The surface covered by the binder was a mostly helical patch, mixing nonpolar and polar side chains, on a ribosomal protein L7Ae/L30e/S12e/Gadd45 domain-containing protein from a Tissierellia bacterium. The binder was a nanobody of 118 residues. Nothing was assayed: all structures and effects on binding were computed predictions.

The target sequence was: MNSGEVWKTKVLSLLGFAAKSGNLVTGSFAVDRALKEGSIDLLLFSEETSKKTIASFLHQRDLPSAVLTDSATMSKLTGVSNRHVFAVKRGKLAEAMIKEISRR

The starting nanobody was: EVQLVESGGGLVQPGGSLRLSCAASDYWDGLNILGWYRQAPGKGREFVAAIALYDITQYADSVKGRFTISRDNSKNTVYLQMNSLRAEDTAVYYCAAFVILDGPYDYWGQGTQVTVSS

In silico complex, binder last:
Amino acid sequence: MNSGEVWKTKVLSLLGFAAKSGNLVTGSFAVDRALKEGSIDLLLFSEETSKKTIASFLHQRDLPSAVLTDSATMSKLTGVSNRHVFAVKRGKLAEAMIKEISRR
Amino acid sequence: EVQLVESGGGLVQPGGSLRLSCAASDYWDGLNILGWYRQAPGKGREFVAAIALYDITQYADSVKGRFTISRDNSKNTVYLQMNSLRAEDTAVYYCAAFVILDGPYDYWGQGTQVTVSS
């Protein structure tokens, strides 16, 4: 982890927390459904996620978002494999992550 | 390696309180995620509470308003204050530490029994 990217280090730690605490929705289909239900405050993408895919999710809802890191690292942090699109449920966790992302 | 040791479990009447403690040996850098899980007989391990960076906490819906997670980084200890205990809270409670940035590594304690019974 690069020390010059303190915001990303903290967001990645909080991503792991979201997964462990049941505040993370993982995968394109599940995220799409959760967006329609209106309970999502933050979208997160792996570096491998295409610009077209990112645009399609942000077009549905203009939410805060970030591209974080490679898919392998995101899989290790979240405990789910082969996922590129993630969403954080509304709440203080999403607020803290959004605040850190604003410091990028 | 990190060792986690739970304490504070026991037998308590409904409506009573217990405070669980979990001491970690020495791996505590402030970015770890610390949590409590529980497992009743014949059931899977379920999330109870967790605390992360900036002391951001999350609770299972079944314990909100009754349980409080906290930590003391100077003692490498995490706590679970359990109030208004109910029979359905009866379980073995496990402390967990999730080391993200140097791992990931998950560390689990051996568990402490909480029994809520008349």

Residues were numbered sequentially along each chain, without an antibody numbering scheme. Each mutant carried one swap and was compared with the baseline, the best design up to that point.

Variant Q58E, set against the target, gave a predicted gain in affinity. The starting nanobody could not be placed reliably, whereas Glu58, in CDR2, lay against target Phe17 and Ser21 and hydrogen-bonded to target Asn23. Glutamate is nearly the same shape as glutamine, so the benefit probably came from its carboxylate, a good hydrogen-bond acceptor. This mutant became the baseline.

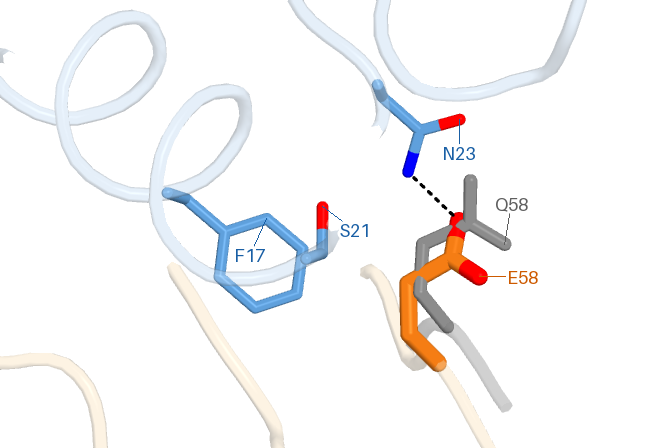
The Q58E swap, with the old side chain in gray, the new one in orange, and target Phe17, Ser21 and Asn23 in blue. The close-ups each come from a single predicted structure, whose polar contacts are dashed; a bond that most other predictions lack is treated as absent in the text.

For the A50V variant, the interface was predicted to bind worse. Alanine and valine at this CDR2 position both rested against target Phe17, so the larger side chain found no new partner. Its branch may have crowded the ring, and alanine was retained.

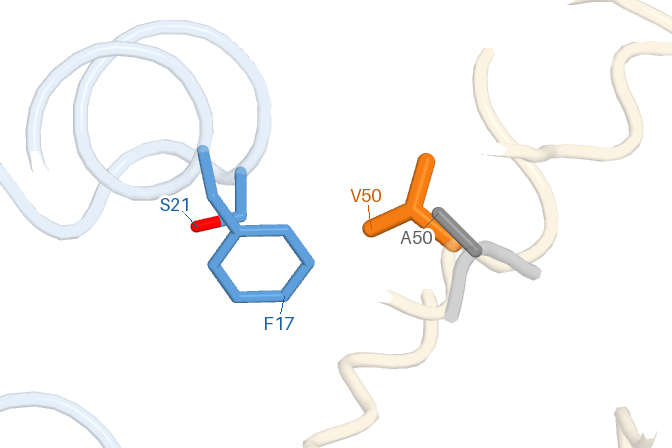
The A50V swap beside target Phe17 and Ser21.

When I100V was evaluated, the resulting nanobody was modelled as about as tight a binder as the baseline. Ile100, in CDR3, touched target Gly16 and Leu77; valine kept Leu77 and met Ser13 instead of Gly16. Binder Leu31 also gained packing on target Ser13, while binder Leu101 left target Leu12. These exchanges apparently balanced out, and the swap was not kept.

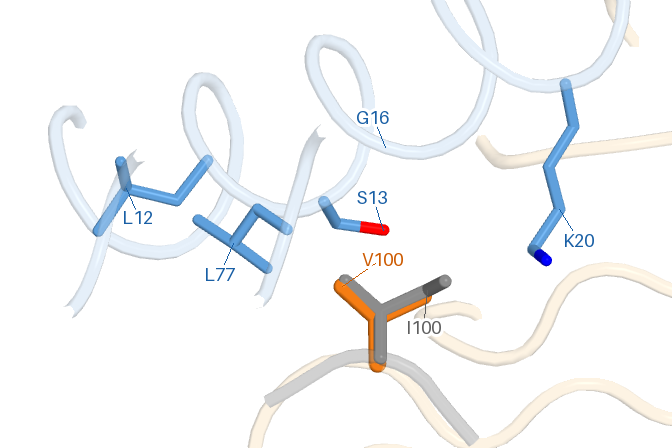
The I100V swap among target Leu12, Ser13, Gly16, Lys20 and Leu77.

L101R was expected to leave the binder roughly as potent as the baseline. The CDR3 leucine had leaned on target Thr9 and Leu12, whereas arginine found no lasting partner, and binder Ile100 picked up target Ser13. Either the leucine contributed little or its neighbour compensated. The baseline stood.

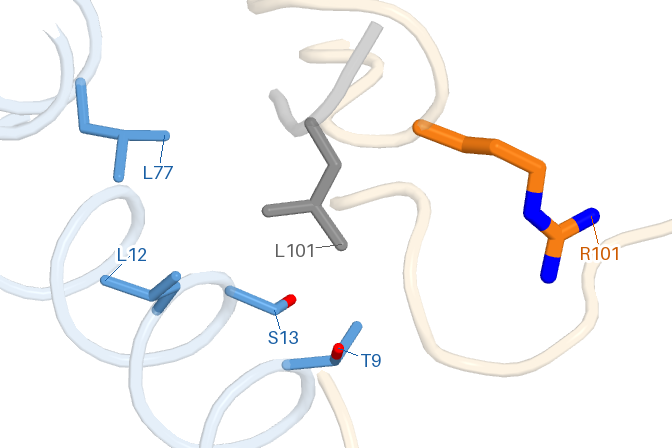
The L101R swap with target Thr9, Leu12, Ser13 and Leu77.

The Y54A mutant looked, in the prediction, like a step backward. Tyr54, in CDR2, had hydrogen-bonded to target Lys10 and Glu100 and packed against the latter. Alanine held on to neither, and binder Leu53 also lost Lys10. New contacts from binder Tyr37, Phe47 and Glu58 evidently did not make up for the long, hydroxyl-tipped side chain.

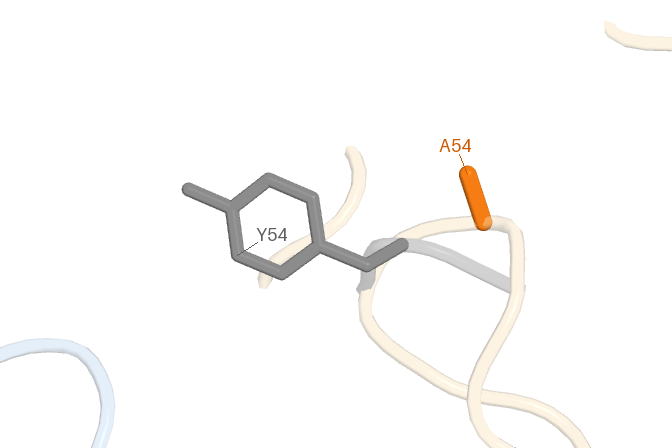
The Y54A swap, with the old binder laid onto the new pose and no target residue near enough to draw.

Variant L53M showed a computed loss in affinity. Methionine met target Lys10 and Leu14 just as leucine had, while binder Phe47 and Leu101 gained target Ser21 and Ser13, respectively. The contacts did not explain the loss, although a flexible methionine may cost more to order than a branched leucine.

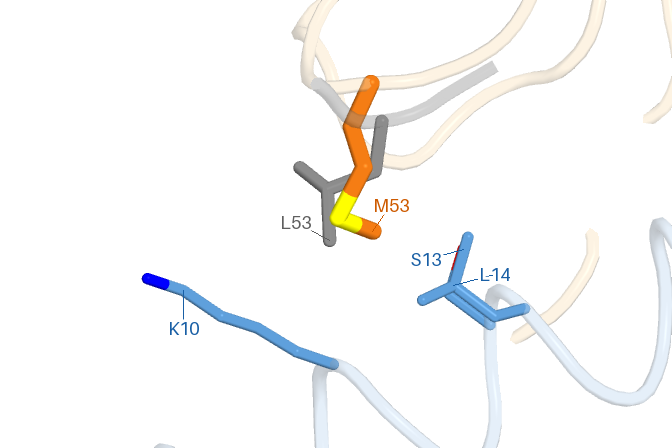
The L53M swap next to target Lys10, Ser13 and Leu14.

For the F98P variant, the modelled interface bound worse. Phe98, in CDR3, had lain against target Lys20, and with proline the nanobody no longer had a dependable placement. Proline restricts the backbone and lacks an amide hydrogen, so it may have distorted the base of the loop, quite apart from removing the ring.

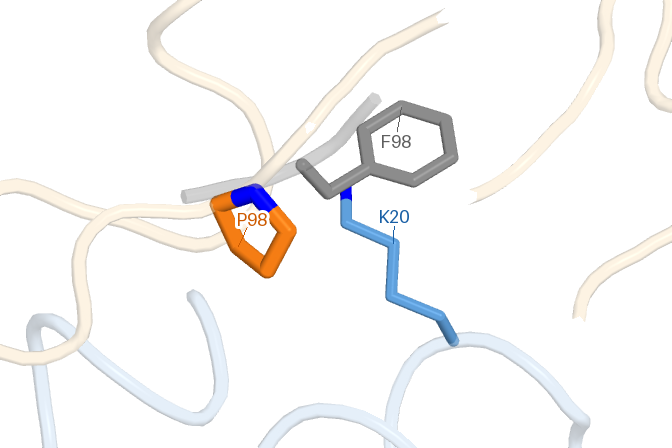
The F98P swap and target Lys20.

Evaluation of Y54W yielded a nanobody predicted to bind more loosely than the baseline. Tryptophan spread over target Lys10, Ser13 and Leu14 but lacked the tyrosine's hydrogen bonds to Lys10 and Glu100. Binder Leu53 lost target Leu14, although binder Tyr37, Phe47 and Glu58 made new contacts. Together with the alanine mutant, this suggested that a well-placed hydroxyl mattered more here than bulk.

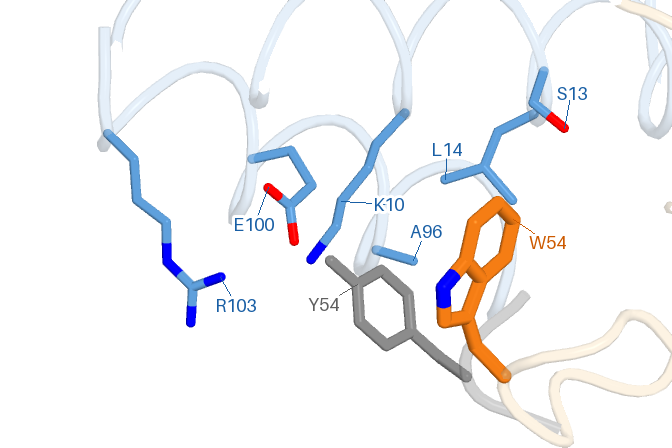
The Y54W swap with target Lys10, Ser13, Leu14, Ala96, Glu100 and Arg103.

T57S rendered the binder, by prediction, about equally potent. Both threonine and serine only grazed target Phe17, so the methyl group removed from this CDR2 position probably did little at the interface. Threonine stayed.

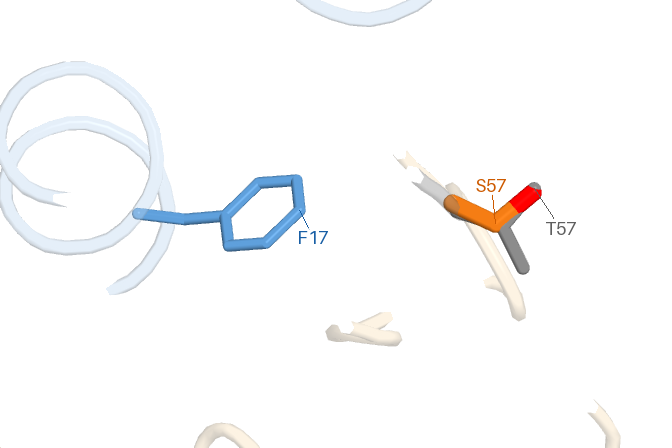
The T57S swap near target Phe17.

The I56F mutant looked like a large improvement in computed binding. Ile56, in CDR2, had reached only target Leu93, whereas phenylalanine lay against Leu14, Phe17, Lys92, Leu93 and Ala96. The broad ring probably filled a largely nonpolar hollow between helices that isoleucine could not span. Elsewhere, binder Ile33, Ile100 and Pro104 gained target Gly16, Ser13 and Leu77, respectively. Binder Ala50 parted from target Phe17, binder Leu101 from target Leu12, and binder Glu58 lost its hydrogen bond to target Asn23. The baseline became Q58E+I56F.

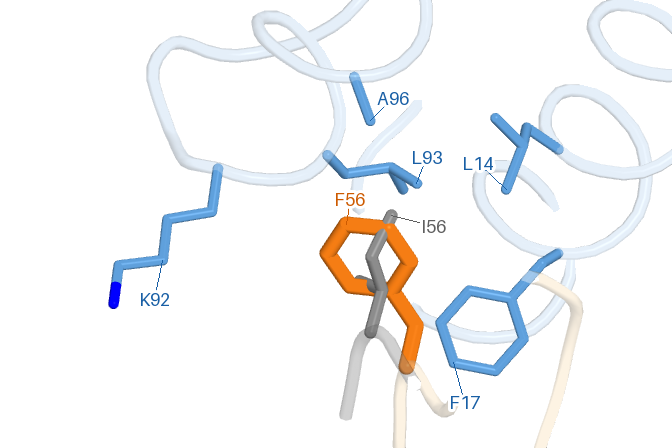
The I56F swap among target Leu14, Phe17, Lys92, Leu93 and Ala96.

Variant D29S brought a large predicted loss in affinity. Neither aspartate nor serine at this CDR1 position kept in contact with the target, so the interface offered no direct explanation. The aspartate might have shaped its loop or been attracted at a distance to the target's lysines.

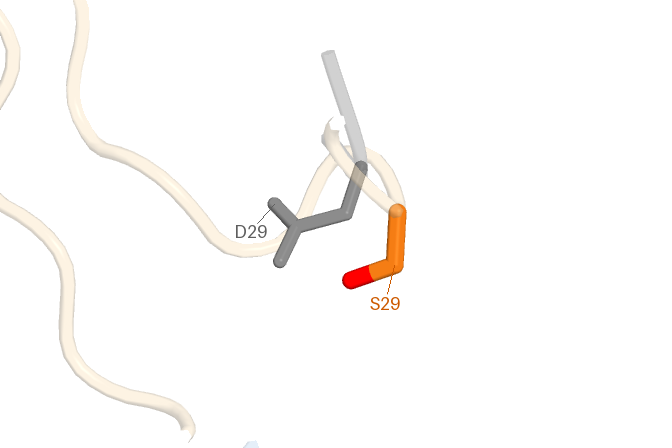
The D29S swap, with no target residue close enough to be shown.

For the L31F variant, the interface was expected to bind worse. Leu31, in CDR1, had packed against target Thr9 while its backbone hydrogen-bonded to target Ser13. Phenylalanine lost both interactions and merely brushed Ser13, perhaps because its rigid ring fitted poorly and held the backbone away.

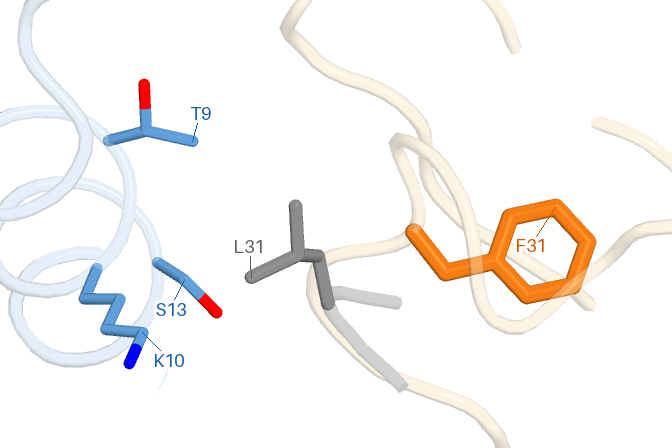
The L31F swap beside target Thr9, Lys10 and Ser13.

With L31D under evaluation, the result was a looser predicted binder than the baseline. Aspartate preserved both the packing on target Thr9 and the backbone bond to Ser13, so lost contacts were not the explanation. Partly burying a charge may have been costly, and both swaps were consistent with a preference for a medium-sized aliphatic side chain.

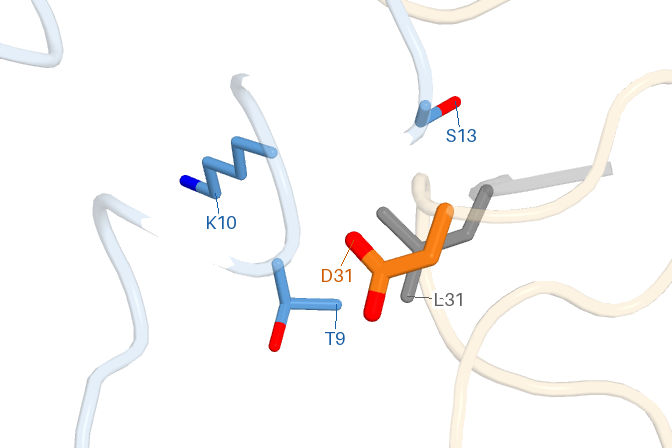
The L31D swap beside target Thr9, Lys10 and Ser13.

Y54H was predicted to render the binder far less potent. In this baseline Tyr54 rested on target Leu14 and hydrogen-bonded to target Glu100; with histidine, no reliable binding arrangement emerged. Histidine is aromatic and polar but shorter, and like alanine and tryptophan it presumably could not put a donor where the tyrosine hydroxyl had been.

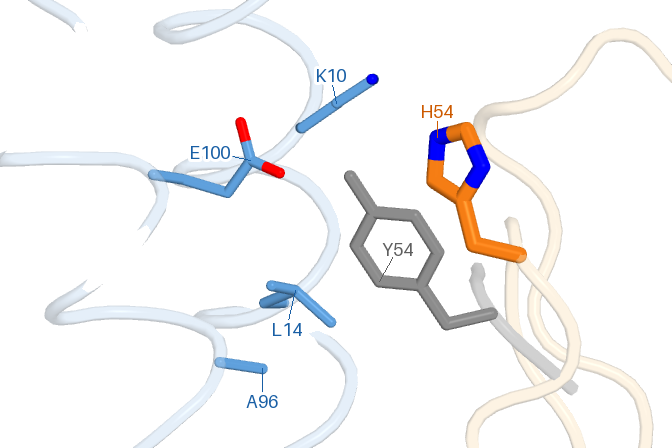
The Y54H swap with target Lys10, Leu14, Ala96 and Glu100.

The F98T mutant, as modelled, looked like a major improvement. Where phenylalanine had pressed on target Lys20, threonine only skimmed Lys20 and Leu77. The backbone of binder Pro104 gained a hydrogen bond to target Lys76, while binder Ile100 left target Leu77. A smaller residue that, unlike proline, kept an ordinary backbone may have let CDR3 settle more favourably. The swap was carried into the baseline.

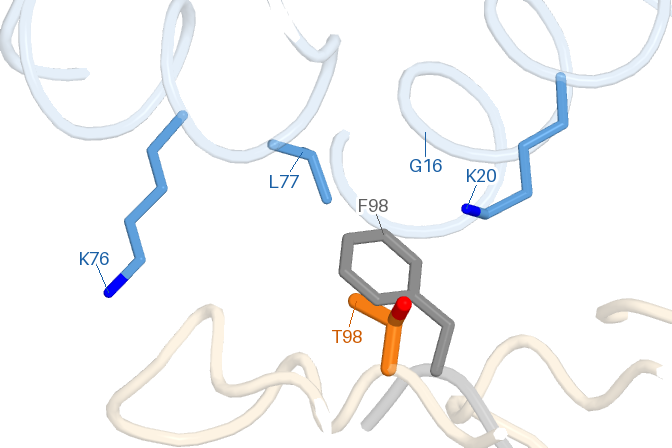
The F98T swap among target Gly16, Lys20, Lys76 and Leu77.

Variant E58L gave a large loss in computed affinity. Leucine still met target Phe17 but not Ser21, and binder Ile33 lost target Lys20. The hydrogen bond to target Asn23 had already disappeared, so it could not account for the drop. Since both glutamine and leucine fared worse than glutamate, the negative charge itself may have suited this lysine-rich surface.

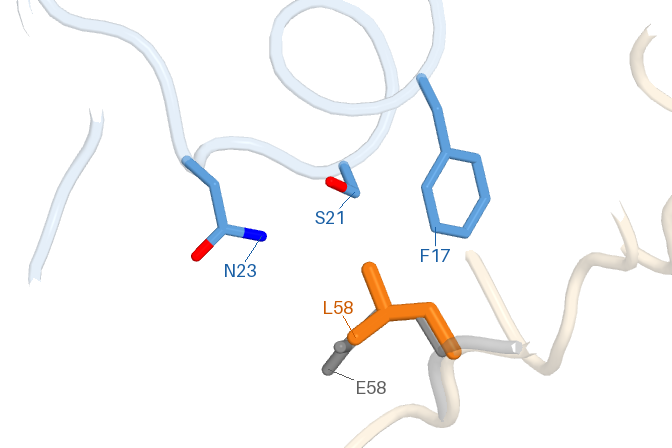
The E58L swap, with the old binder laid onto the new pose, near target Phe17, Ser21 and Asn23.

The best design overall was Q58E+I56F+F98T, which had a confidently modelled interface and was predicted to bind far better than the start.

Its sequence was: EVQLVESGGGLVQPGGSLRLSCAASDYWDGLNILGWYRQAPGKGREFVAAIALYDFTEYADSVKGRFTISRDNSKNTVYLQMNSLRAEDTAVYYCAATVILDGPYDYWGQGTQVTVSS

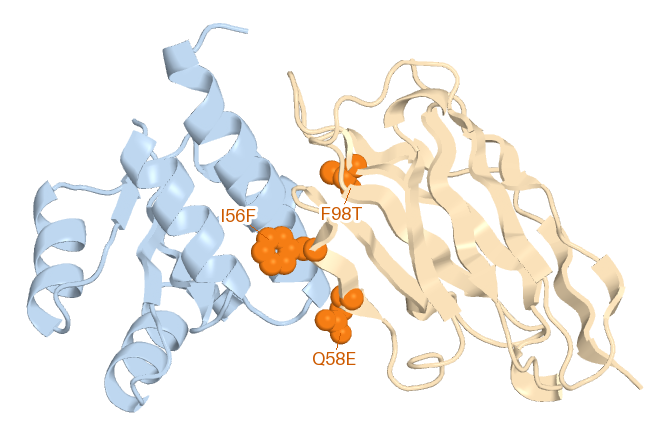
The whole final complex, with the target in pale blue, the binder in pale orange and the side chains of Q58E+I56F+F98T as orange spheres.

The predictions favoured a binder that engaged this target chiefly through CDR2. That meant an aromatic ring at position 56 for the nonpolar patch around target Leu14, Phe17 and Leu93, tyrosine at 54 to hydrogen-bond to target Glu100, leucine at 53 against target Lys10 and Leu14, and glutamate at 58 beside target Phe17 and Ser21. Binder Ala52 and Ile33 also covered Phe17, though neither was varied. In CDR1 the predictions preferred leucine at 31 and aspartate at 29, and in CDR3 a small threonine at 98, with binder Pro104 lying on target Lys76 and Leu77. Binder positions 57, 100 and 101 tolerated the swaps tried. The changes to avoid, on the same evidence, were valine at 50, methionine at 53, proline at 98, a ring or an acid at 31, replacement of Tyr54, and removal of the negative charge at 29 or 58.